User: The target is a bacterial carbohydrate-binding domain-containing protein, or possibly one domain of it. Where does my 63-residue minibinder sit on it?

Target sequence: MEYRVNRLTQPPALNADWADPIWQAAEIIRIEQFRPESSDHRPLTEARLLYSDAGIHGIFRAHDRYVRCVHTQFQDLVCKDSCVEVYFQPKAGQAENNGYLNLEMSGNGTLLSYYITDAKRAPGGFKAFVKLTPEQGRQVDIRSTLPAVVEPELSEPTEWCLQFFLPFTLLEAYVGPLGALPGQTWRCNLFKCADETSHPHWASWRPVRELNFHAPETFGAIRFA

Starting binder: MLTPEEREKKLTRFKAIFLRNEREGMSEEEYERIESLPPEEFYEEIKDYVRELSKRITGEPFD

Folding the sequences together gives this model.
């Protein structure tokens, strides 16, 4: 089953507002495939994706608890915090330019982003990958409803939202020209985690076979309308 | 006081967190070796990590 990414004629305002009417153009992605290693805290996390001529727009809503966000530097290991992620692989199955770009975004909006062409484990991370530069990272717009630091961990139920924009020109720096988007199908997955909170959990849109989100063979499909 | 089942479950989770977040210094062989360890053997090898992480998360060291 594939997710349809509908087209916008104008970009949404960057307000992290799940209730903004523009998001009614997007079907809901449910990030609900939990790894058994997860704690008994299994929050519902939802996402919506849309695209404009300039790039991909997405929003997450987490019905969360035990929220912690203490990493604040670009390329920090944000999966240690309350964190949402989306990975895009536009040219899966092609001979070249077939890697995926990940966006890992803590609840406070801190970004980790790599381009990965071989996710086999190796010293330093992966057998073949590149970390986005700070200049490239600044091209990814992120807005969150959470403050820059959430410490100590919040003990109460906490709903939070995070919106992002990923420019196509940034993707094209890694995968080459994308061409006309309508009718294209990309491989994709979305995730929720919180490794170093009191109630760690690991969830995905499409199931992963082990506790490892970097598993492109298990990604789902998104289709640009 | 944790039951043996609860203890095994928590140690398995701590191992999963370790393998996700400490892999930058690991070869594939070292990763596979640690992954194959039973939870109590993992604990005995990386006891300081487990105790420190538990203290940071829960306020109490794991024992």
């Amino acid at each position: 089953m594939e997710y349809r990414v509908n087209r916008l004629t104008q970009p949404p305002a960057l307000n992290a507002d799940w209730a903004d009417p523009i998001w009614q153009a997007a079907e809901i992605i449910r990030i609900e495939q939990f790894r058994p290693e997860s704690s008994d805290h299994r929050p519902l996390t939802e996402a919506r994706l849309l695209y404009s001529d300039a790039g991909i727009h997405g929003i997450f809503r987490a019905h969360d608890r035990y929220v912690r966000c203490v990493h604040t530097q670009f390329q920090d290991l944000v999966c240690k915090d309350s964190c949402v992620e989306v990975y895009f692989q536009p040219k899966a199955g092609q001979a070249e330019n077939n890697g995926y770009l990940n966006l890992e975004m803590s609840g406070n909006g801190t970004l980790l982003s790599y381009y990965i062409t071989d996710a086999k484990r190796a010293p330093g991370g992966f057998k073949a990958f590149v970390k986005l530069t700070p200049e490239q990272g600044r091209q990814v717009d992120i807005r969150s409803t959470l403050p820059a630091v959430v410490e100590p961990e919040l003990s109460e139920p906490t709903e939070w939202c995070l919106q992002f924009f990923l420019p196509f020109t940034l993707l094209e720096a890694y995968v080459g020209p994308l061409g006309a988007l309508p009718g294209q199908t990309w491989r994709c997955n979305l995730f929720k985690c919180a490794d170093e909170t009191s109630h760690p959990h690991w969830a995905s849109w499409r199931p992963v076979r082990e506790l490892n989100f970097h598993a492109p063979e298990t990604f789902g499909a998104i289709r640009f309308a | 006081m944790l039951t043996p089942e609860e203890r095994e479950k928590k140690l398995t989770r701590f191992k999963a967190i370790f393998l996700r977040n400490e892999r930058e210094g690991m070869s594939e062989e070292e990763y596979e070796r640690i992954e194959s360890l039973p939870p109590e053997e993992f604990y005995e090898e990386i006891k300081d990590y487990v105790r420190e992480l538990s203290k940071r998360i829960t306020g109490e060291p794991f024992d």

Reply: The site is mostly loops. The binder's first helix lies against target Glu37, Asp195, Pro200 and Trp202. The following loop and second helix face the target loop from Lys120 to Phe126, and the fourth helix meets target Glu196. All structures and binding effects here are predicted, and none is measured. Each mutant is compared with its parent, the best design so far.

User: What do p.Asn21Asp, p.Tyr31Gln and p.Glu35Arg do to the binder?

Reply: This mutant comes out behind in the prediction. Binder Asn21 hydrogen-bonds to target Asp195 and rests on Lys80; aspartate loses the bond, plausibly because two carboxylates pair poorly. Binder Gln31 still touches target Arg121 but lacks the tyrosine's hydrogen bond, while binder Arg35 hardly reaches target Glu210. No single change can be blamed.

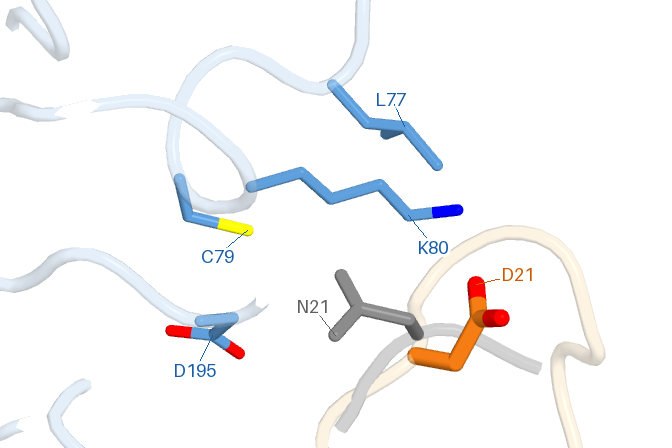
The p.Asn21Asp change, with the old side chain gray, the new one orange, and target Leu77, Lys80 and Asp195 blue. Only one of the repeated predictions is pictured each time, with dashes for its possible hydrogen bonds; the text goes by what most predictions agree on, which may be fewer bonds.

User: What about p.Ile17Lys, p.Glu24Gln and p.Ile57Arg?

Reply: The predicted effect is strongly negative, and the binder cannot be placed reliably. In the parent, Ile17 lies on target Pro200 and Trp202, Ile57 lies along target Glu196 to Ser198, and Glu24 shares a backbone hydrogen bond with target Gly124. Long, charged side chains may be poor substitutes for the compact isoleucines.

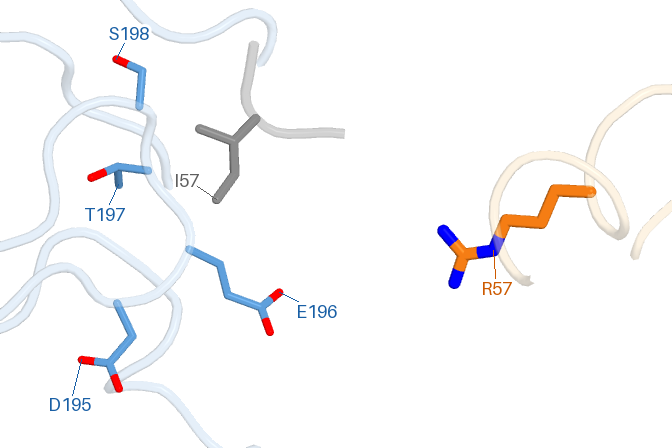
The p.Ile57Arg change overlaid on the parent's pose, beside target Asp195 to Ser198.

User: And p.Arg23Pro with p.Glu24Pro?

Reply: The mutant comes out about level in the prediction, so the parent stays. Binder position 23 gives up its contact with target Phe126, and Pro24 only grazes target Gly124, where glutamate makes a backbone bond. New contacts from binder Arg20 and Glu28 to target Asp195 and Arg121, respectively, may compensate.

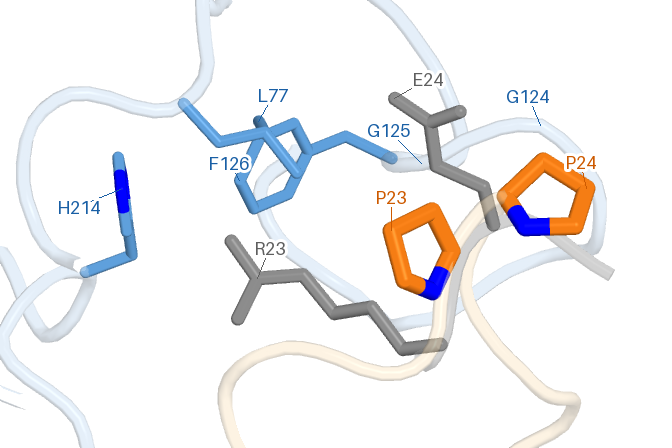
The p.Arg23Pro and p.Glu24Pro changes near target Gly124, Gly125 and Phe126.

User: Suppose p.Glu22Asp accompanies p.Arg23Pro and p.Glu24Pro?

Reply: This one is expected to be a stronger binder and becomes the parent. Binder Glu22 has no stable partner, whereas the shorter Asp22 hydrogen-bonds to target His214, despite the acidic Glu85 and Glu104 nearby. Binder Pro23 now rests against target Tyr114 and Phe126. Its neighbor Pro24 meets target Arg121 and Phe126 and makes a backbone bond with Gly125, although binder Asn21 loses its contacts.

Only the aspartate distinguishes this mutant from the previous one, so it makes the difference when both prolines are present. It may let the stiffened loop settle against the aromatic rings.

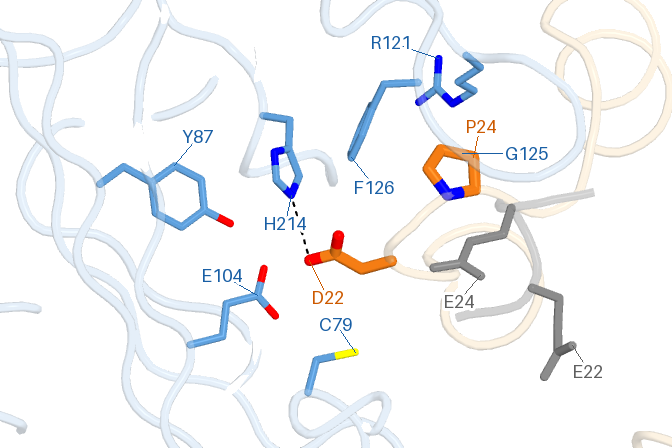
The p.Glu22Asp and p.Glu24Pro changes among target Glu104, Arg121, Phe126 and His214, with the old binder superimposed.

User: How does p.Gly25Asp fare?

Reply: Its predicted effect is positive, and it is carried forward. Glycine in the binder's loop merely brushes target Pro123, while aspartate hydrogen-bonds to the backbone of target Gly124. That added link may help hold the two loops together.

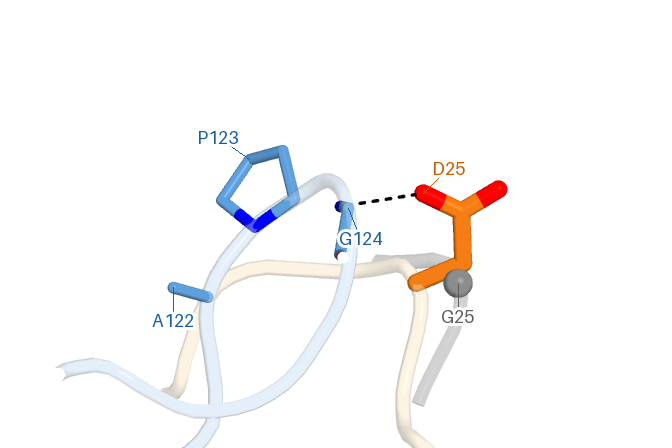
The p.Gly25Asp change beside target Ala122, Pro123 and Gly124.

User: What happens with p.Ala16Arg, p.Met26Arg and p.Tyr31Glu?

Reply: A weaker binder is expected. Binder Arg16 forms a salt bridge with target Glu37, which alanine simply touches, but also approaches the target's positive Arg35. Binder Glu31 adds a salt bridge to target Arg121. Meanwhile, binder positions 25, 26 and 28 lose their hydrogen bonds to the target loop's backbone, which may outweigh the new charge pairs.

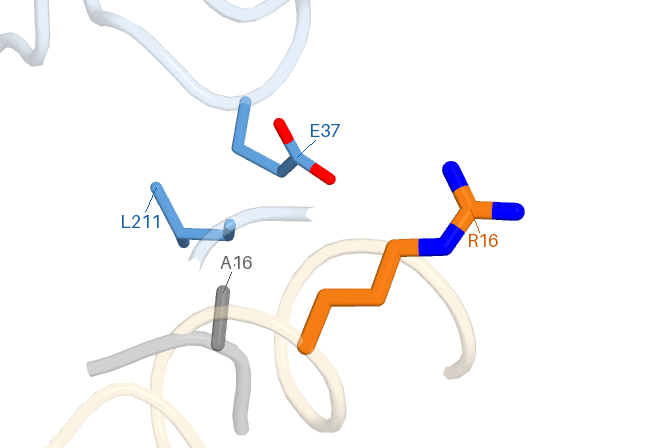
The p.Ala16Arg change with target Glu37 and Leu211.

User: And p.Asp22Thr alone?

Reply: It comes out far behind in the prediction. Threonine hydrogen-bonds to target Arg121 instead of His214, and binder Pro23 leaves target Tyr114 and Pho126's aromatic surface. Removing a negative charge from an acidic neighborhood sounds helpful, but the aspartate's apparent role in positioning the loop seems to matter more.

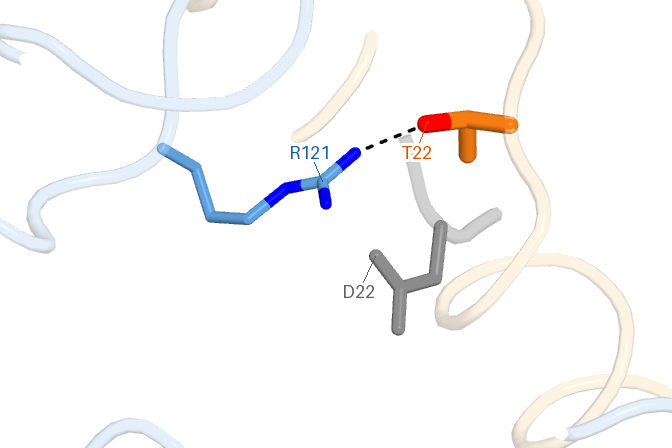
The p.Asp22Thr change near target Arg121, with the old binder superimposed.

User: What of p.Ile17Phe, p.Pro23Tyr and p.Ser27Phe?

Reply: Together they have a large negative predicted effect, leaving no trustworthy binding arrangement. The parent's Ile17 and Pro23 already fit against target rings, including Trp202 and Phe126, while its Ser27 skims the target loop. Bulky aromatics may crowd these places, though the responsible change is unknown.

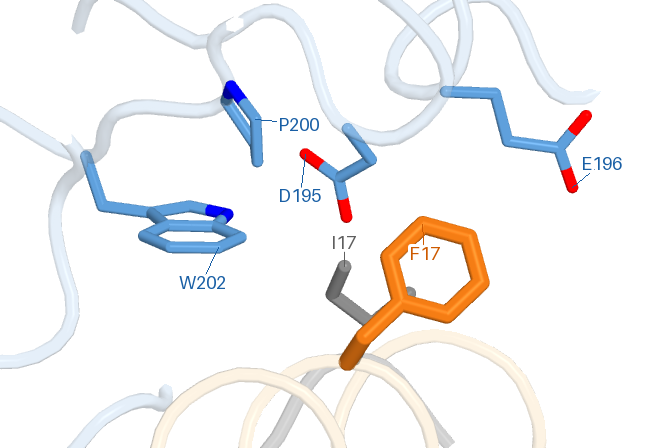
The p.Ile17Phe change beside target Pro200 and Trp202.

User: How about p.Arg13Lys with p.Glu28Ser?

Reply: This mutant is expected to be a much weaker binder. Binder Arg13 hydrogen-bonds to the backbone of target Glu37 and lies against Ser39 and Pro200; lysine only touches Glu37. Binder Ser28 preserves the bond to target Arg121's backbone but cannot supply glutamate's salt bridge. Loosening two helices at once may explain the size of the drop.

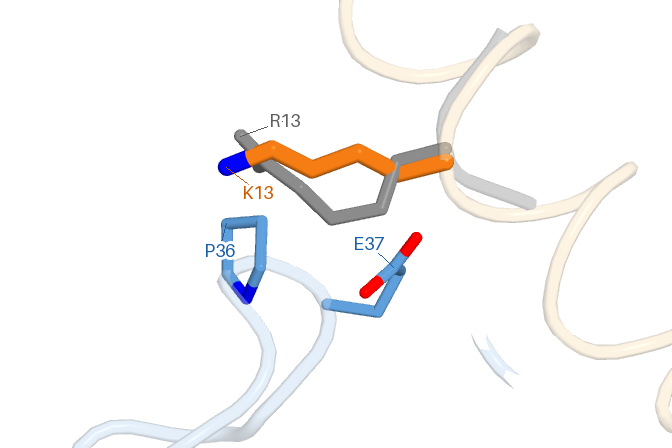
The p.Arg13Lys change near target Pro36 and Glu37, with the old binder superimposed.

User: What does p.Asp22Tyr do?

Reply: The prediction puts it far behind. Tyrosine finds no lasting partner, so the bond to target His214 disappears, and binder Pro23 again separates from target Tyr114 and Phe126. Since small threonine and large tyrosine both disrupt this arrangement, the loop probably depends on aspartate's particular reach and hydrogen bonding.

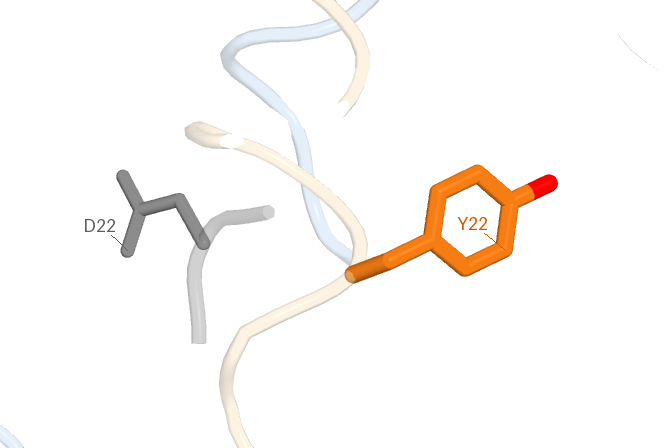
The p.Asp22Tyr change with the old binder superimposed and no target residue near enough to draw.

User: And p.Leu53Gln with p.Arg56Glu?

Reply: A far weaker binder is expected, with no dependable placement. In the parent's fourth helix, Leu53 leans on target Glu196 and Arg56 forms a salt bridge with it. Reversing the charge likely turns attraction into repulsion, though replacing leucine with polar glutamine may also contribute.

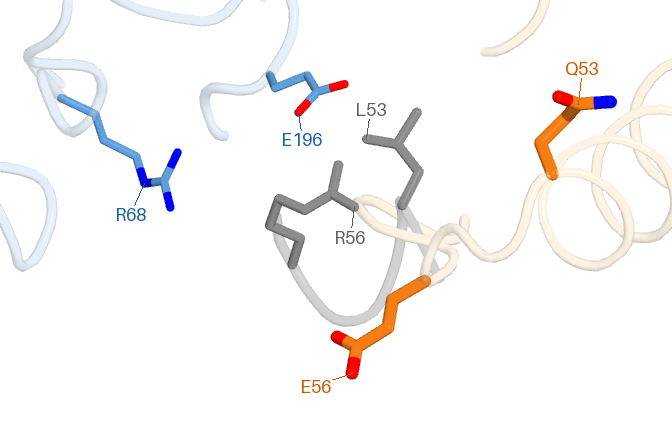
The p.Leu53Gln and p.Arg56Glu changes overlaid on the parent's pose, near target Arg68 and Glu196.

User: What about p.Arg13Lys paired with p.Ile17Leu?

Reply: The predicted effect is negative. Binder Lys13 again lacks arginine's bond to the target Glu37 backbone, and binder Leu17 keeps target Trp202 but misses Pro200. Both changes are conservative, which suggests that this patch is sensitive to shape as well as charge and hydrophobicity.

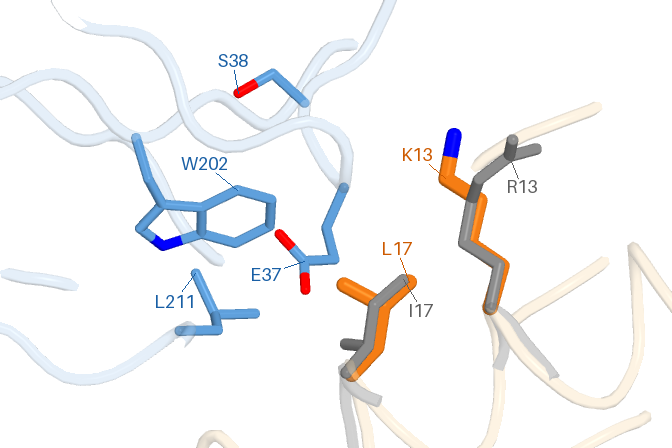
The p.Arg13Lys and p.Ile17Leu changes near target Glu37 and Trp202, with the old binder superimposed.

User: How does p.Pro24Leu compare?

Reply: It comes out behind its parent in the prediction. Proline nestles against target Arg121, Gly125 and Phe126, whereas leucine makes only glancing contact with that loop. Binder Asp22 also loses its bond to target His214, so proline's restricted backbone may organize its neighbors too.

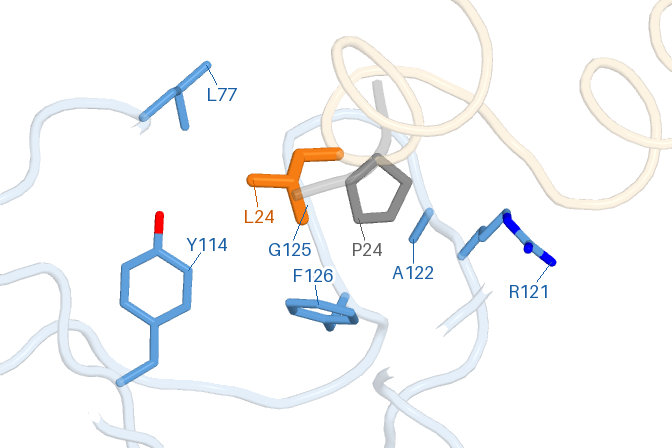
The p.Pro24Leu change among target Arg121, Ala122, Gly125 and Phe126.

User: What happens with p.Asp25Ile and p.Met26Ile?

Reply: The pair comes out ahead in the prediction, giving a new parent. Both isoleucines touch the target loop only lightly, and the old residues' bonds to the backbone of target Gly124 and Ala122 are gone. Binder Pro24, however, gains a backbone bond to target Gly124. The contacts do not fully explain the gain; perhaps the branched side chains favor a suitable loop shape.

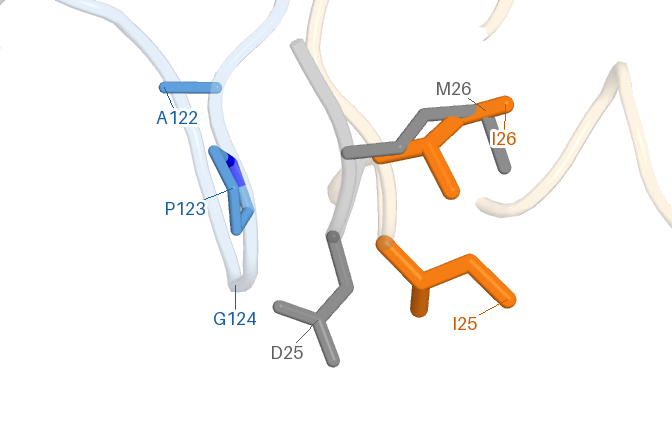
The p.Asp25Ile and p.Met26Ile changes beside target Ala122, Pro123 and Gly124.

User: And p.Arg20Lys?

Reply: The predicted effect is negative and large, and the binder's position becomes uncertain. Binder Arg20 forms a salt bridge with target Asp195 while lying against Trp202, Leu211 and Phe213. Lysine retains the charge, so arginine's reach and flat guanidinium group, well suited to both carboxylates and aromatic rings, are probably what count.

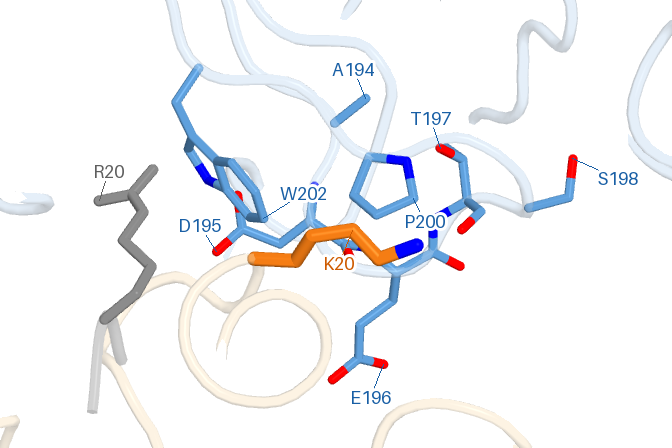
The p.Arg20Lys change overlaid on the parent's pose, near target Asp195, Pro200 and Trp202.

User: What do p.Pro24Tyr and p.Tyr31Met do?

Reply: They leave the mutant far behind in the prediction. Binder Met31 touches target Arg121 as tyrosine does, but binder Tyr24 retains none of proline's packing or backbone bonds. The link from binder Asp22 to target His214 also vanishes. The resemblance to the leucine mutant points toward position 24, without clearing the methionine.

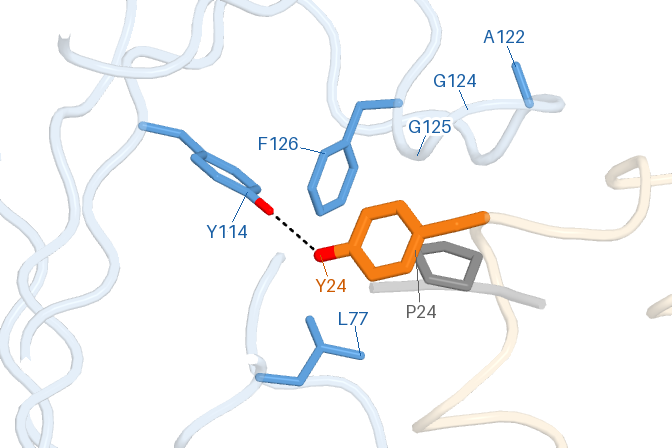
The p.Pro24Tyr change near target Gly124, Gly125 and Phe126, with the old binder superimposed.

User: How about p.Pro23Phe with p.Ile57Thr?

Reply: This is expected to be a much weaker binder. Phenylalanine fails to take proline's place against target Tyr114 and Phe126, and binder Asp22 lets go of target His214. Binder Thr57 keeps contact with target Glu196 and adds Thr197, so the disturbed loop looks the likelier cause, though neither change is isolated.

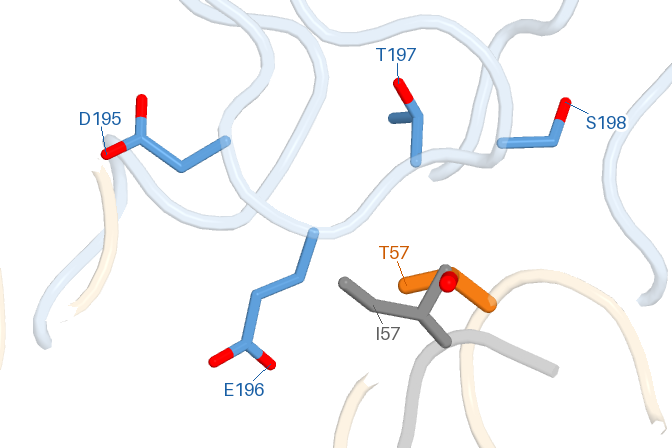
The p.Ile57Thr change beside target Glu196 and Thr197.

User: And p.Glu28Arg with p.Ile57Val?

Reply: Their predicted effect is sharply negative. Binder Glu28 holds target Arg121 through a salt bridge and a hydrogen bond to its backbone; arginine scarcely contacts it, plausibly because like charges repel. Binder Val57 still meets target Glu196 and also reaches Thr197, while binder Arg56 loses its packing against Glu196, so the valine may share responsibility.

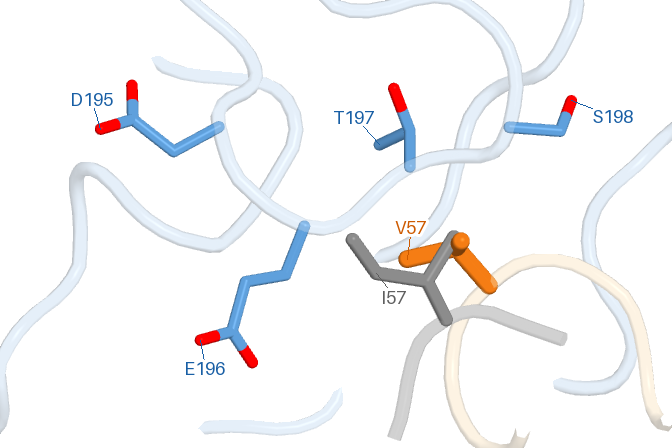
The p.Ile57Val change beside target Glu196 and Thr197.

User: Which design is best overall?

Reply: The one carrying p.Glu22Asp, p.Arg23Pro, p.Glu24Pro, p.Gly25Ile and p.Met26Ile, all in one loop. It comes out far ahead of the start in the prediction, and its interface is modelled with confidence.

Final sequence: MLTPEEREKKLTRFKAIFLRNDPPIISEEEYERIESLPPEEFYEEIKDYVRELSKRITGEPFD

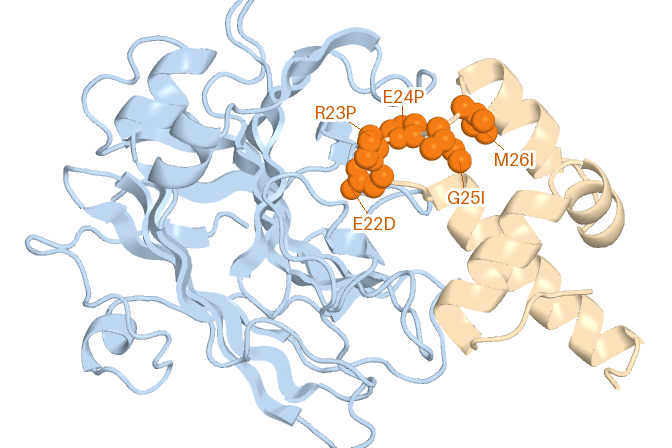
The whole final complex, with the target pale blue, the binder pale orange and side chains that differ from the start as orange spheres.

User: What does this target want from a binder?

Reply: In the binder's first helix, the predictions favor Arg20 against target Asp195 and Trp202, Arg13 reaching the target Glu37 backbone, and a compact hydrophobic Ile17 on target Trp202. In its loop, they favor Asp22 bonded to target His214, followed by Pro23 and Pro24 against target Tyr114, Phe126 and the neighboring glycines. Isoleucines at binder positions 25 and 26 help as a pair, apparently indirectly.

Farther along, they favor complementary charges with packing alongside: binder Glu28 and Tyr31 at target Arg121, and binder Arg56, Leu53 and Ile57 at target Glu196. The case for binder Arg20, Asp22 and Pro24 is clearest, because the other preferences rest on combined changes.

The predictions argue against lysine in place of the first helix's interface arginines, reversed salt bridges and bulky residues at binder positions 22 to 24. New charge pairs also seem a poor trade when they come at the cost of hydrogen bonds to the target's backbone.